User: The target is UPF0102 protein UW94_C0012G0019 from the Parcubacteria group: MGRRTSGGMSFFGFKTRLKSQPSNAGKLGEERAKDYLQNKGMKLVARNFGCRWGELDLIMRDDETLVIVEVRVRSSAEYGLAHETVNHKKQLKIIKATKFYIQQENWWGDVRFDVVAVVPTGEDKFSIEHIKDAFSA

The starting binder is a nanobody, numbered sequentially along its chain: QVQLQESGGGLVQAGGSLRLSCAASGNTSGIKAMGWYRQAPGKEREFVAGILIGFTFYADSVKGRFTISRDNAKNTVYLQMNSLKPEDTAVYYCAALDGKTRVLYWGQGTQVTVSS

Structure prediction before any mutation:
């Protein structure tokens, strides 16, 4: 919540600055992750779902399982880590947002949390690592 | 095709505790959500608590007093009821939802009576 420059008035004439957009690599990486998962037979349900508790990058279906996918874009210098991980605070945010999403959508089937790491390897080329069941609720 | 068997009900004094159990048997492979409802005399059946995977859900009237948990190896869900009040008196029903077929299964109920 913004601080006011004048006493009791918070009119949005001084609106928050436009949020910076993710980098082009971030947007492209998320798109590549989506394409990769679709090519493996998963269906896109929603993307960029946001609520006050957190954000969900990709929401997919793998048959009867709802799959919450966290997309991580890494530089080639970071590539080579054996496993991509999501820190505990981020996991908690994803889990809270998922709880809200499944209540809103009345989803009572299986739910899985995956990580997709995307590494640009050249012009318009990417290396993708998909980690199924990366963490649990 | 799925059978639910409740146990653990009974008579308890206000402030006391009870633990309800519900064992699921039969073709349970599609059961992802399980939970508890209750029905007091003259009232409609109301949601109490539910569990889906690791997500737990509670009615406002029981938050902080009741805890739902699940033993997947035994296909059993538990309801730990603490700080019981006379208004918790009801028949408690176990419910299970097959996430694939969307068939809802009910147990026969177990009576919980909280005396003042």
């Amino acid at each position: 919540m913004g601080r006011r420059t004048s006493g009791g008035m918070s009119f949005f004439g001084f609106k928050t600055r436009l949020k910076s957009q993710p980098s082009n690599a971030g947007k492209l990486g998320e798109e590549r992750a989506k394409d990769y998962l679709q090519n493996k037979g998963m269906k896109l349900v929603a993307r960029n779902f946001g609520c006050r508790w957190g954000e969900l990058d990709l929401i997919m279906r793998d048959d009867e399982t709802l799959v919450i996918v966290e997309v991580r874009v890494r530089s080639s210098a970071e590539y080579g880590l054996a496993h991509e991980t999501v820190n505990h605070k981020k996991q908690l945010k994803i889990i809270k947002a998922t709880k809200f999403y499944i209540q809103q959508e009345n989803w009572w089937g299986d739910v899985r949390f995956d990580v997709v790491a995307v590494v640009p390897t050249g012009e318009d080329k990417f290396s993708i690592e998909h980690i199924k069941d990366a963490f649990s609720a | 095709q799925v059978q639910l068997q409740e146990s653990g009900g009974g008579l308890v004094q206000a402030g006391g505790s009870l633990r309800l159990s519900c064992a699921a048997s039969g073709n349970t492979s599609g059961i992802k959500a399980m939970g508890w409802y209750r029905q007091a005399p003259g009232k409609e059946r109301e949601f109490v608590a539910g569990i889906l995977i690791g997500f737990t859900f509670y009615a406002d009237s029981v938050k902080g007093r009741f805890t739902i948990s699940r033993d997947n190896a035994k296909n059993t869900v538990y309801l730990q009821m603490n700080s019981l009040k006379p208004e918790d008196t009801a028949v408690y029903y176990c419910a299970a939802l097959d996430g694939k077929t969307r068939v809802l299964y009910w147990g026969q109920g177990t009576q919980v009576t909280v005396s003042s």

How does it sit on the target?

Advisor: It has no reliable placement, so its contacts are unknown. Every structure and binding verdict here comes from a computed interface, not a measurement.

User: What does I to T at position 53, in CDR2, do?

Advisor: I53 has no known partners. The design ranks lower and is also unplaced, leaving no contacts to explain why. The starting sequence remains the template, the best design so far.

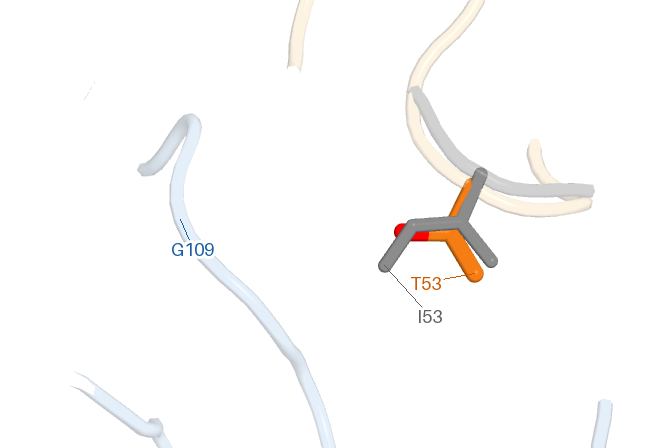
I to T at position 53 near target G109, with the old side chain gray, the new orange and target residues blue. Here and below, any dashes link polar atoms that lie close in one sampled model; some don't hold up in repeat predictions, and the text doesn't count them.

User: And K to M at position 32, in CDR1?

Advisor: K32's contacts are likewise unknown. The replacement is predicted to diminish binding and is dropped. Without a dependable pose, the cause is unclear.

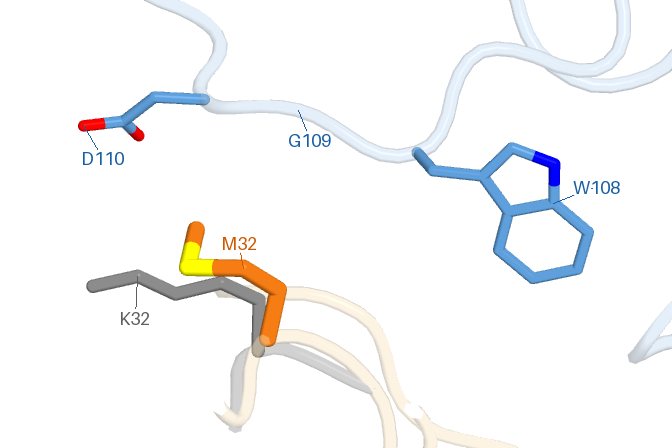
K to M at position 32, with target W108, G109 and D110.

User: What about I to S at position 53 with L to G at position 97, in CDR3?

Advisor: Neither old residue can be located against the target. The pair ranks lower, so the template stays. The binder is still unplaced, and the two effects cannot be separated.

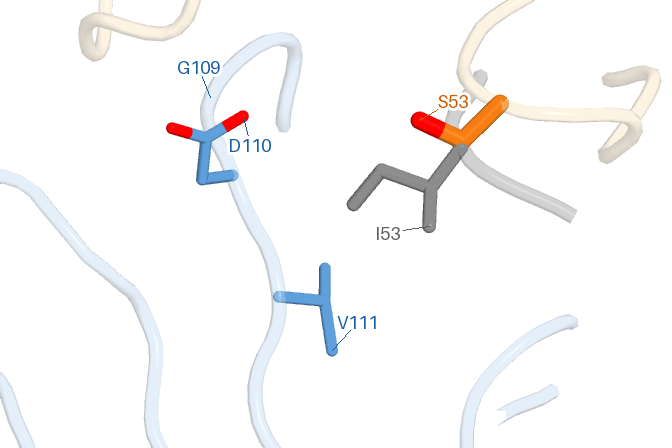
I to S at position 53, with target G109, D110 and V111.

User: How about F to L at position 55, in CDR2, with G to A at position 99, in CDR3?

Advisor: F55 and G99 have no assignable contacts. The modelled interface improves, and this becomes the template. A credible pose appears, with L55 against target K99 and A137, and A99 grazing target W108 and G109. Leucine may fit better, or alanine may steady its loop, but neither can be credited alone.

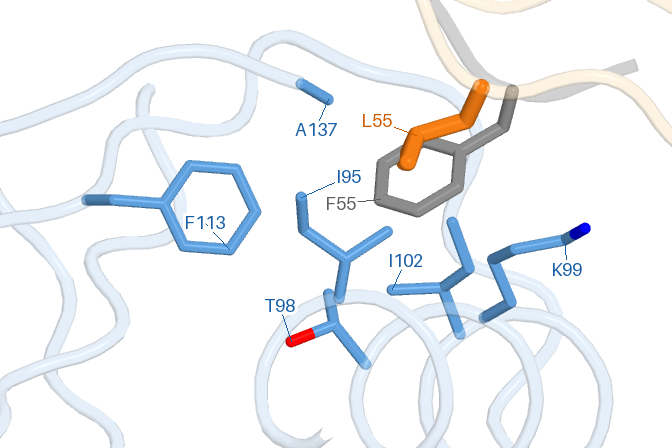
F to L at position 55, with target I95, T98, K99, I102, F113 and A137.

User: What follows from A to E at position 33, in CDR1, with A to P at position 99?

Advisor: A33 rests on target W108, while A99 skims W108 and G109. This design ranks far lower and is discarded. Its placement becomes uncertain, perhaps because glutamate brings charge against an aromatic ring, or because proline distorts CDR3.

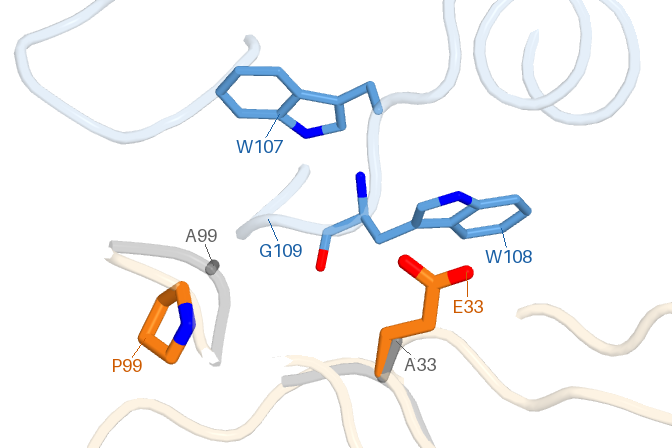
A to E at position 33 and A to P at position 99, with target W107, W108 and G109.

User: And G to F at position 54, in CDR2, with L to I at position 97?

Advisor: G54 just reaches target A137, and L97 lies against target W108. The ranking is about the same, so the template stands. F54 meets target I95, F113, S136 and A137, and I97 meets target F11 and W108. However, binder L55 loses target A137 and binder F57 loses W108, so gains and losses may cancel.

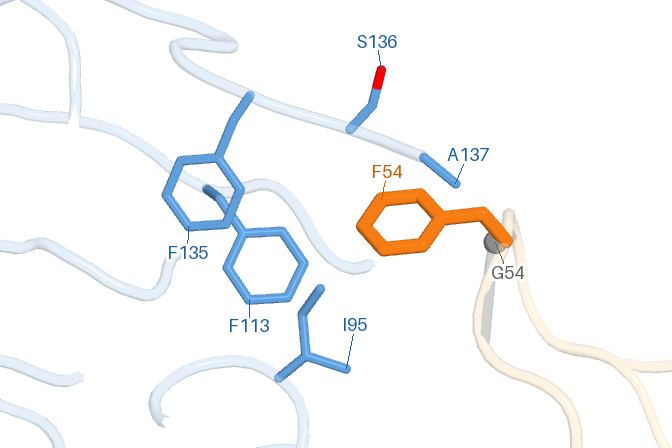
G to F at position 54, with target I95, F113, F135, S136 and A137.

User: What about G to E at position 54?

Advisor: The glycine makes only glancing contact with target A137. Glutamate is predicted to diminish binding and is not kept. No trustworthy pose remains, possibly because a charge suits this largely nonpolar patch poorly.

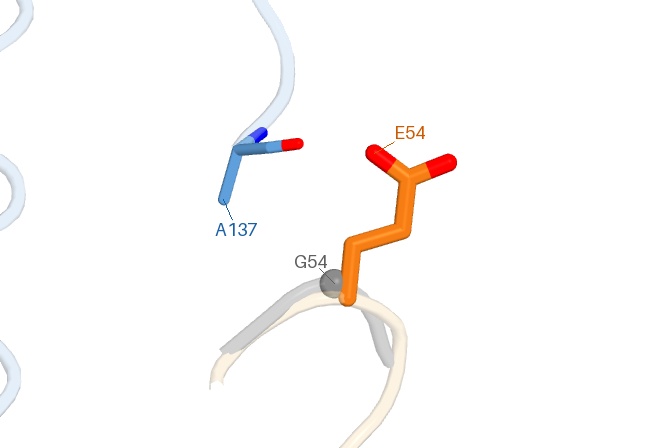
G to E at position 54, with target A137.

User: What does R to S at position 102, in CDR3, do?

Advisor: R102 brushes target N106. Predicted binding is essentially unchanged, and the template keeps arginine. S102 lightly contacts target R4, suggesting that one marginal contact replaces another.

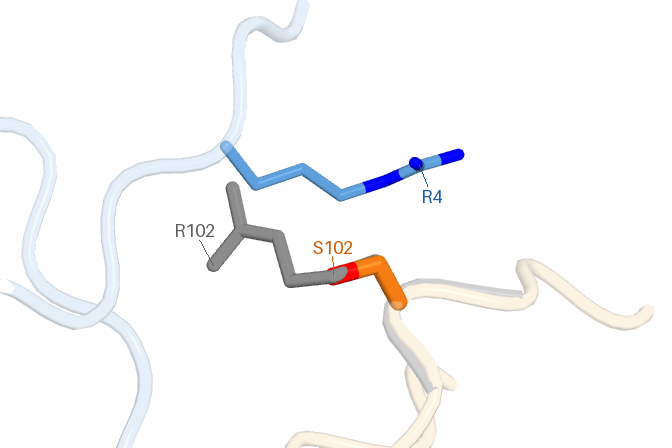
R to S at position 102, with target R4.

User: And F to Y at position 57, in CDR2?

Advisor: F57 nestles against target K99, I102 and Q103 on a helix, and W108 on a loop. The modelled interface deteriorates sharply, so phenylalanine stays. The variant cannot be placed reliably. Tyrosine adds only a hydroxyl, which may lack room or a hydrogen-bond partner here.

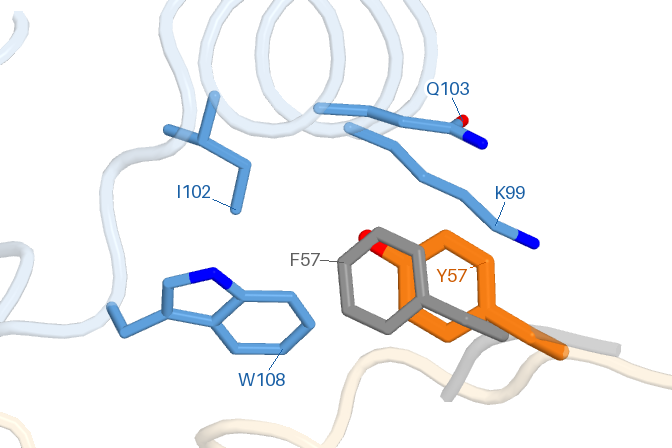
F to Y at position 57, with target K99, I102, Q103 and W108.

User: How does G to S at position 54 fare?

Advisor: G54 sits just within reach of target A137. Serine ranks lower and is left behind. S54 presses closer to A137 and binder I53 gains contact with target D110, so the contacts do not explain the decline. Together with glutamate, it suggests that polarity is unwelcome at 54, since bulky phenylalanine is tolerated in its paired design.

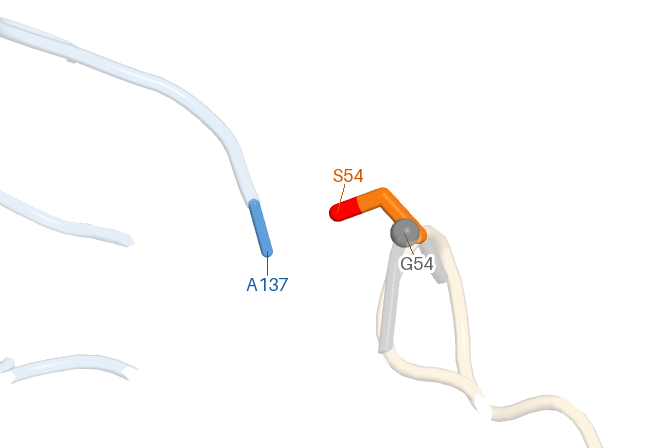
G to S at position 54, with target A137.

User: What about L to Y at position 52 with I to R at position 53, both in CDR2?

Advisor: L52 leans on target W108, and I53 grazes target V111. The pair is predicted to diminish binding greatly, leaving the template unchanged. The pose becomes unreliable. Either larger side chain could crowd the interface.

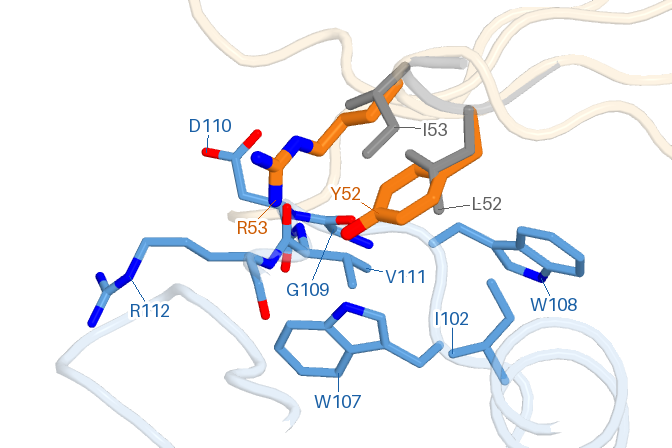
L to Y at position 52 and I to R at position 53, with target I102 and W107 through R112.

User: And I to S at position 53 alone, on the current template?

Advisor: I53 has only that faint contact with target V111. The modelled interface improves greatly, making this the template. The binder shifts, and S53 both rests against V111 and hydrogen-bonds to its backbone. A small hydroxyl-bearing side chain probably suits this strand's exposed backbone. The benefit seems to depend on context: on the starting sequence, threonine here ranks lower, as does serine paired with G97.

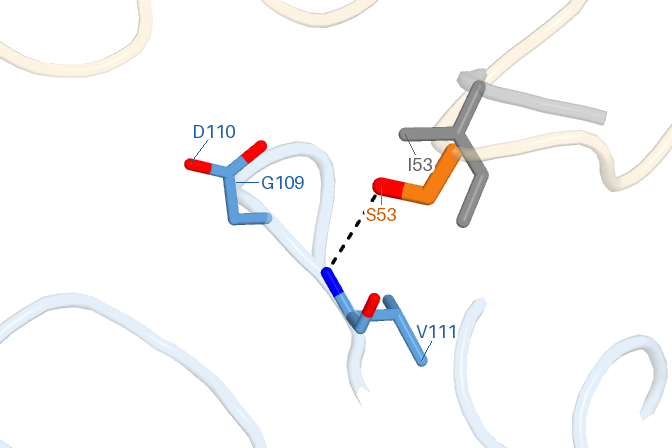
I to S at position 53, with target G109, D110 and V111.

User: What does L to G at position 97 do now?

Advisor: L97 lies against target W108. Removing its side chain is predicted to boost binding, and G97 joins the template. It only skims target F11 and W108, but binder A33 gains contact with F11, Y37 hydrogen-bonds to F11's backbone, and F47 meets target F12. Binder F57 loses W108, and binder K100 loses its salt bridge to target E64.

Glycine may make room for the target's F11 loop, which leucine-sized isoleucine would not. The same S53 and G97 pair ranks lower on the starting sequence, so its benefit appears to need L55, A99 or both.

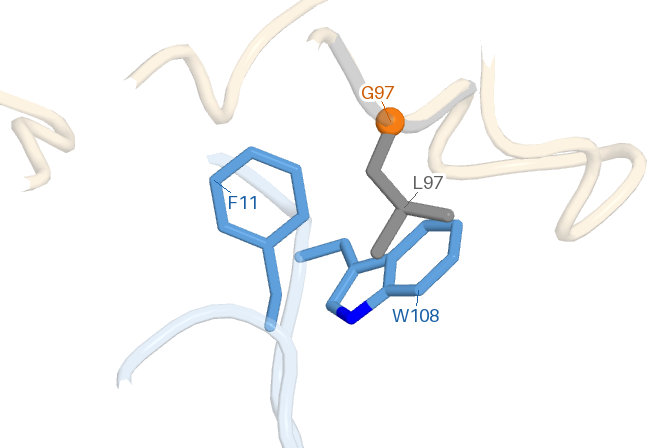
L to G at position 97, with target F11 and W108.

User: How about G to R at position 50, in CDR2?

Advisor: G50 lightly contacts target F12. The design ranks lower and is set aside. In a shifted pose, R50 hydrogen-bonds to target Q103 and N106, and joins binder Y37 and A95 against W108. S53 gains a hydrogen bond to target D110. However, binder A33 and Y37 lose target F11, and F47 loses F12. Arginine probably displaces that loop at a cost the new contacts cannot repay.

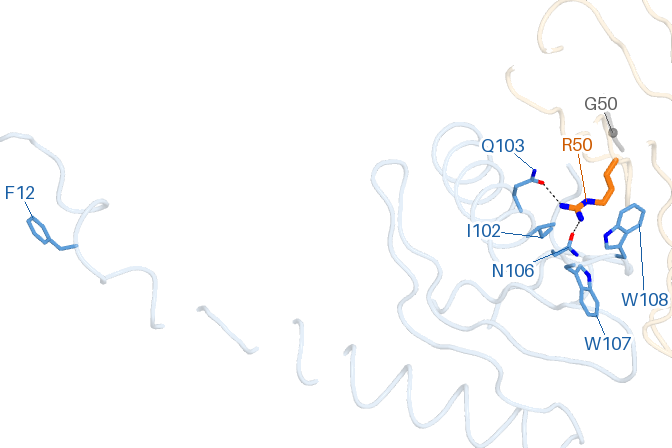
G to R at position 50, with target F12, I102, Q103, N106, W107 and W108.

User: And R to Y at position 102 with L to E at position 104, both in CDR3?

Advisor: In this template, R102 hydrogen-bonds to the backbone of target N106 and lies along W108, while L104 contacts target F11. The modelled interface deteriorates severely, and neither replacement is kept. No dependable pose remains. Losing the hydrogen bond or putting charge beside F11 could be responsible; serine's neutral result at 102, on an earlier template, cannot settle which.

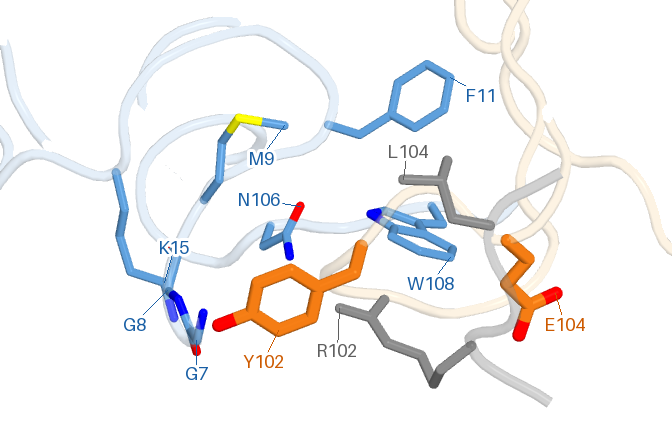
R to Y at position 102 and L to E at position 104, with target residues including F11, N106 and W108.

User: What about G to Y at position 35, in CDR1, with D to H at position 98, in CDR3?

Advisor: G35 brushes target F11, and D98 brushes target W108. This design ranks far lower, so the template holds. Both new residues only graze W108. Binder S53 gains a hydrogen bond to target D110 and L104 meets W108, but A33 and Y37 lose target F11, and F47 loses target G13. Tyrosine may fill the space F11 needs, though histidine could also contribute.

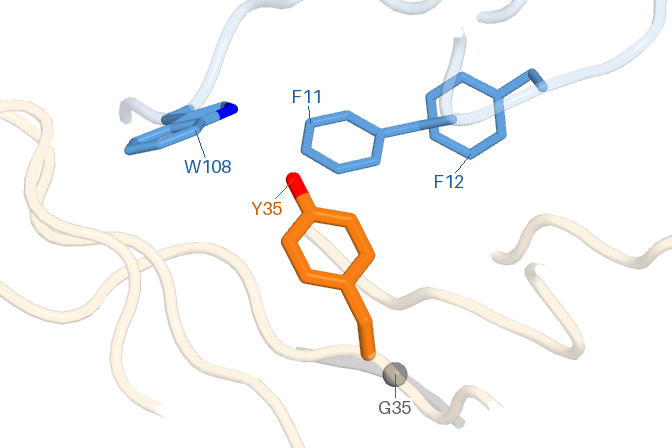
G to Y at position 35, with target F11, F12 and W108.

User: Which design is best overall?

Advisor: The template carrying S53, L55, G97 and A99 ranks far higher than the start and has a confidently predicted interface: QVQLQESGGGLVQAGGSLRLSCAASGNTSGIKAMGWYRQAPGKEREFVAGILSGLTFYADSVKGRFTISRDNAKNTVYLQMNSLKPEDTAVYYCAAGDAKTRVLYWGQGTQVTVSS

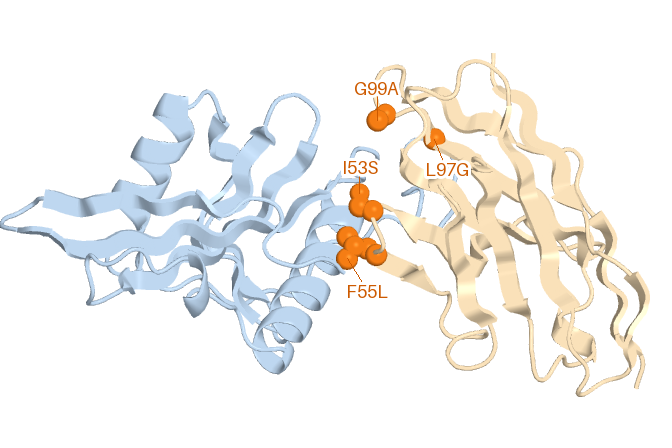
The whole complex, with the target pale blue, the binder pale orange and side chains that differ from the start as orange spheres.

User: What does this target want from a binder?

Advisor: The predictions favor nonpolar cover for the target's aromatic loop residues F11, F12 and W108. Binder A33 touches all three, L52 and A99 meet W108, A95 and L104 meet F11, and F47 meets F12. Along the target helix, they favor phenylalanine at binder position 57, against K99, I102 and Q103, with leucine at 55 spanning target K99, V111 and A137.

The modelled hydrogen bonds mostly use the target's backbone: binder S53 to V111, Y37 to S10 and F11, and R102 to N106. Binder K32 also forms a salt bridge with target D110, and the backbone of binder T56 bonds to target K99.

The clearest predicted gains come from serine at 53 and glycine at 97, once L55 and A99 are present. Glycine at 50, and possibly 35, appears to leave room for the target's F11 loop. The predictions disfavor tyrosine at 57, arginine at 50 and polar side chains at 54. Paired replacements warn, less certainly, against charge at 33 or 104, proline at 99, and larger residues at 35, 52 or 53.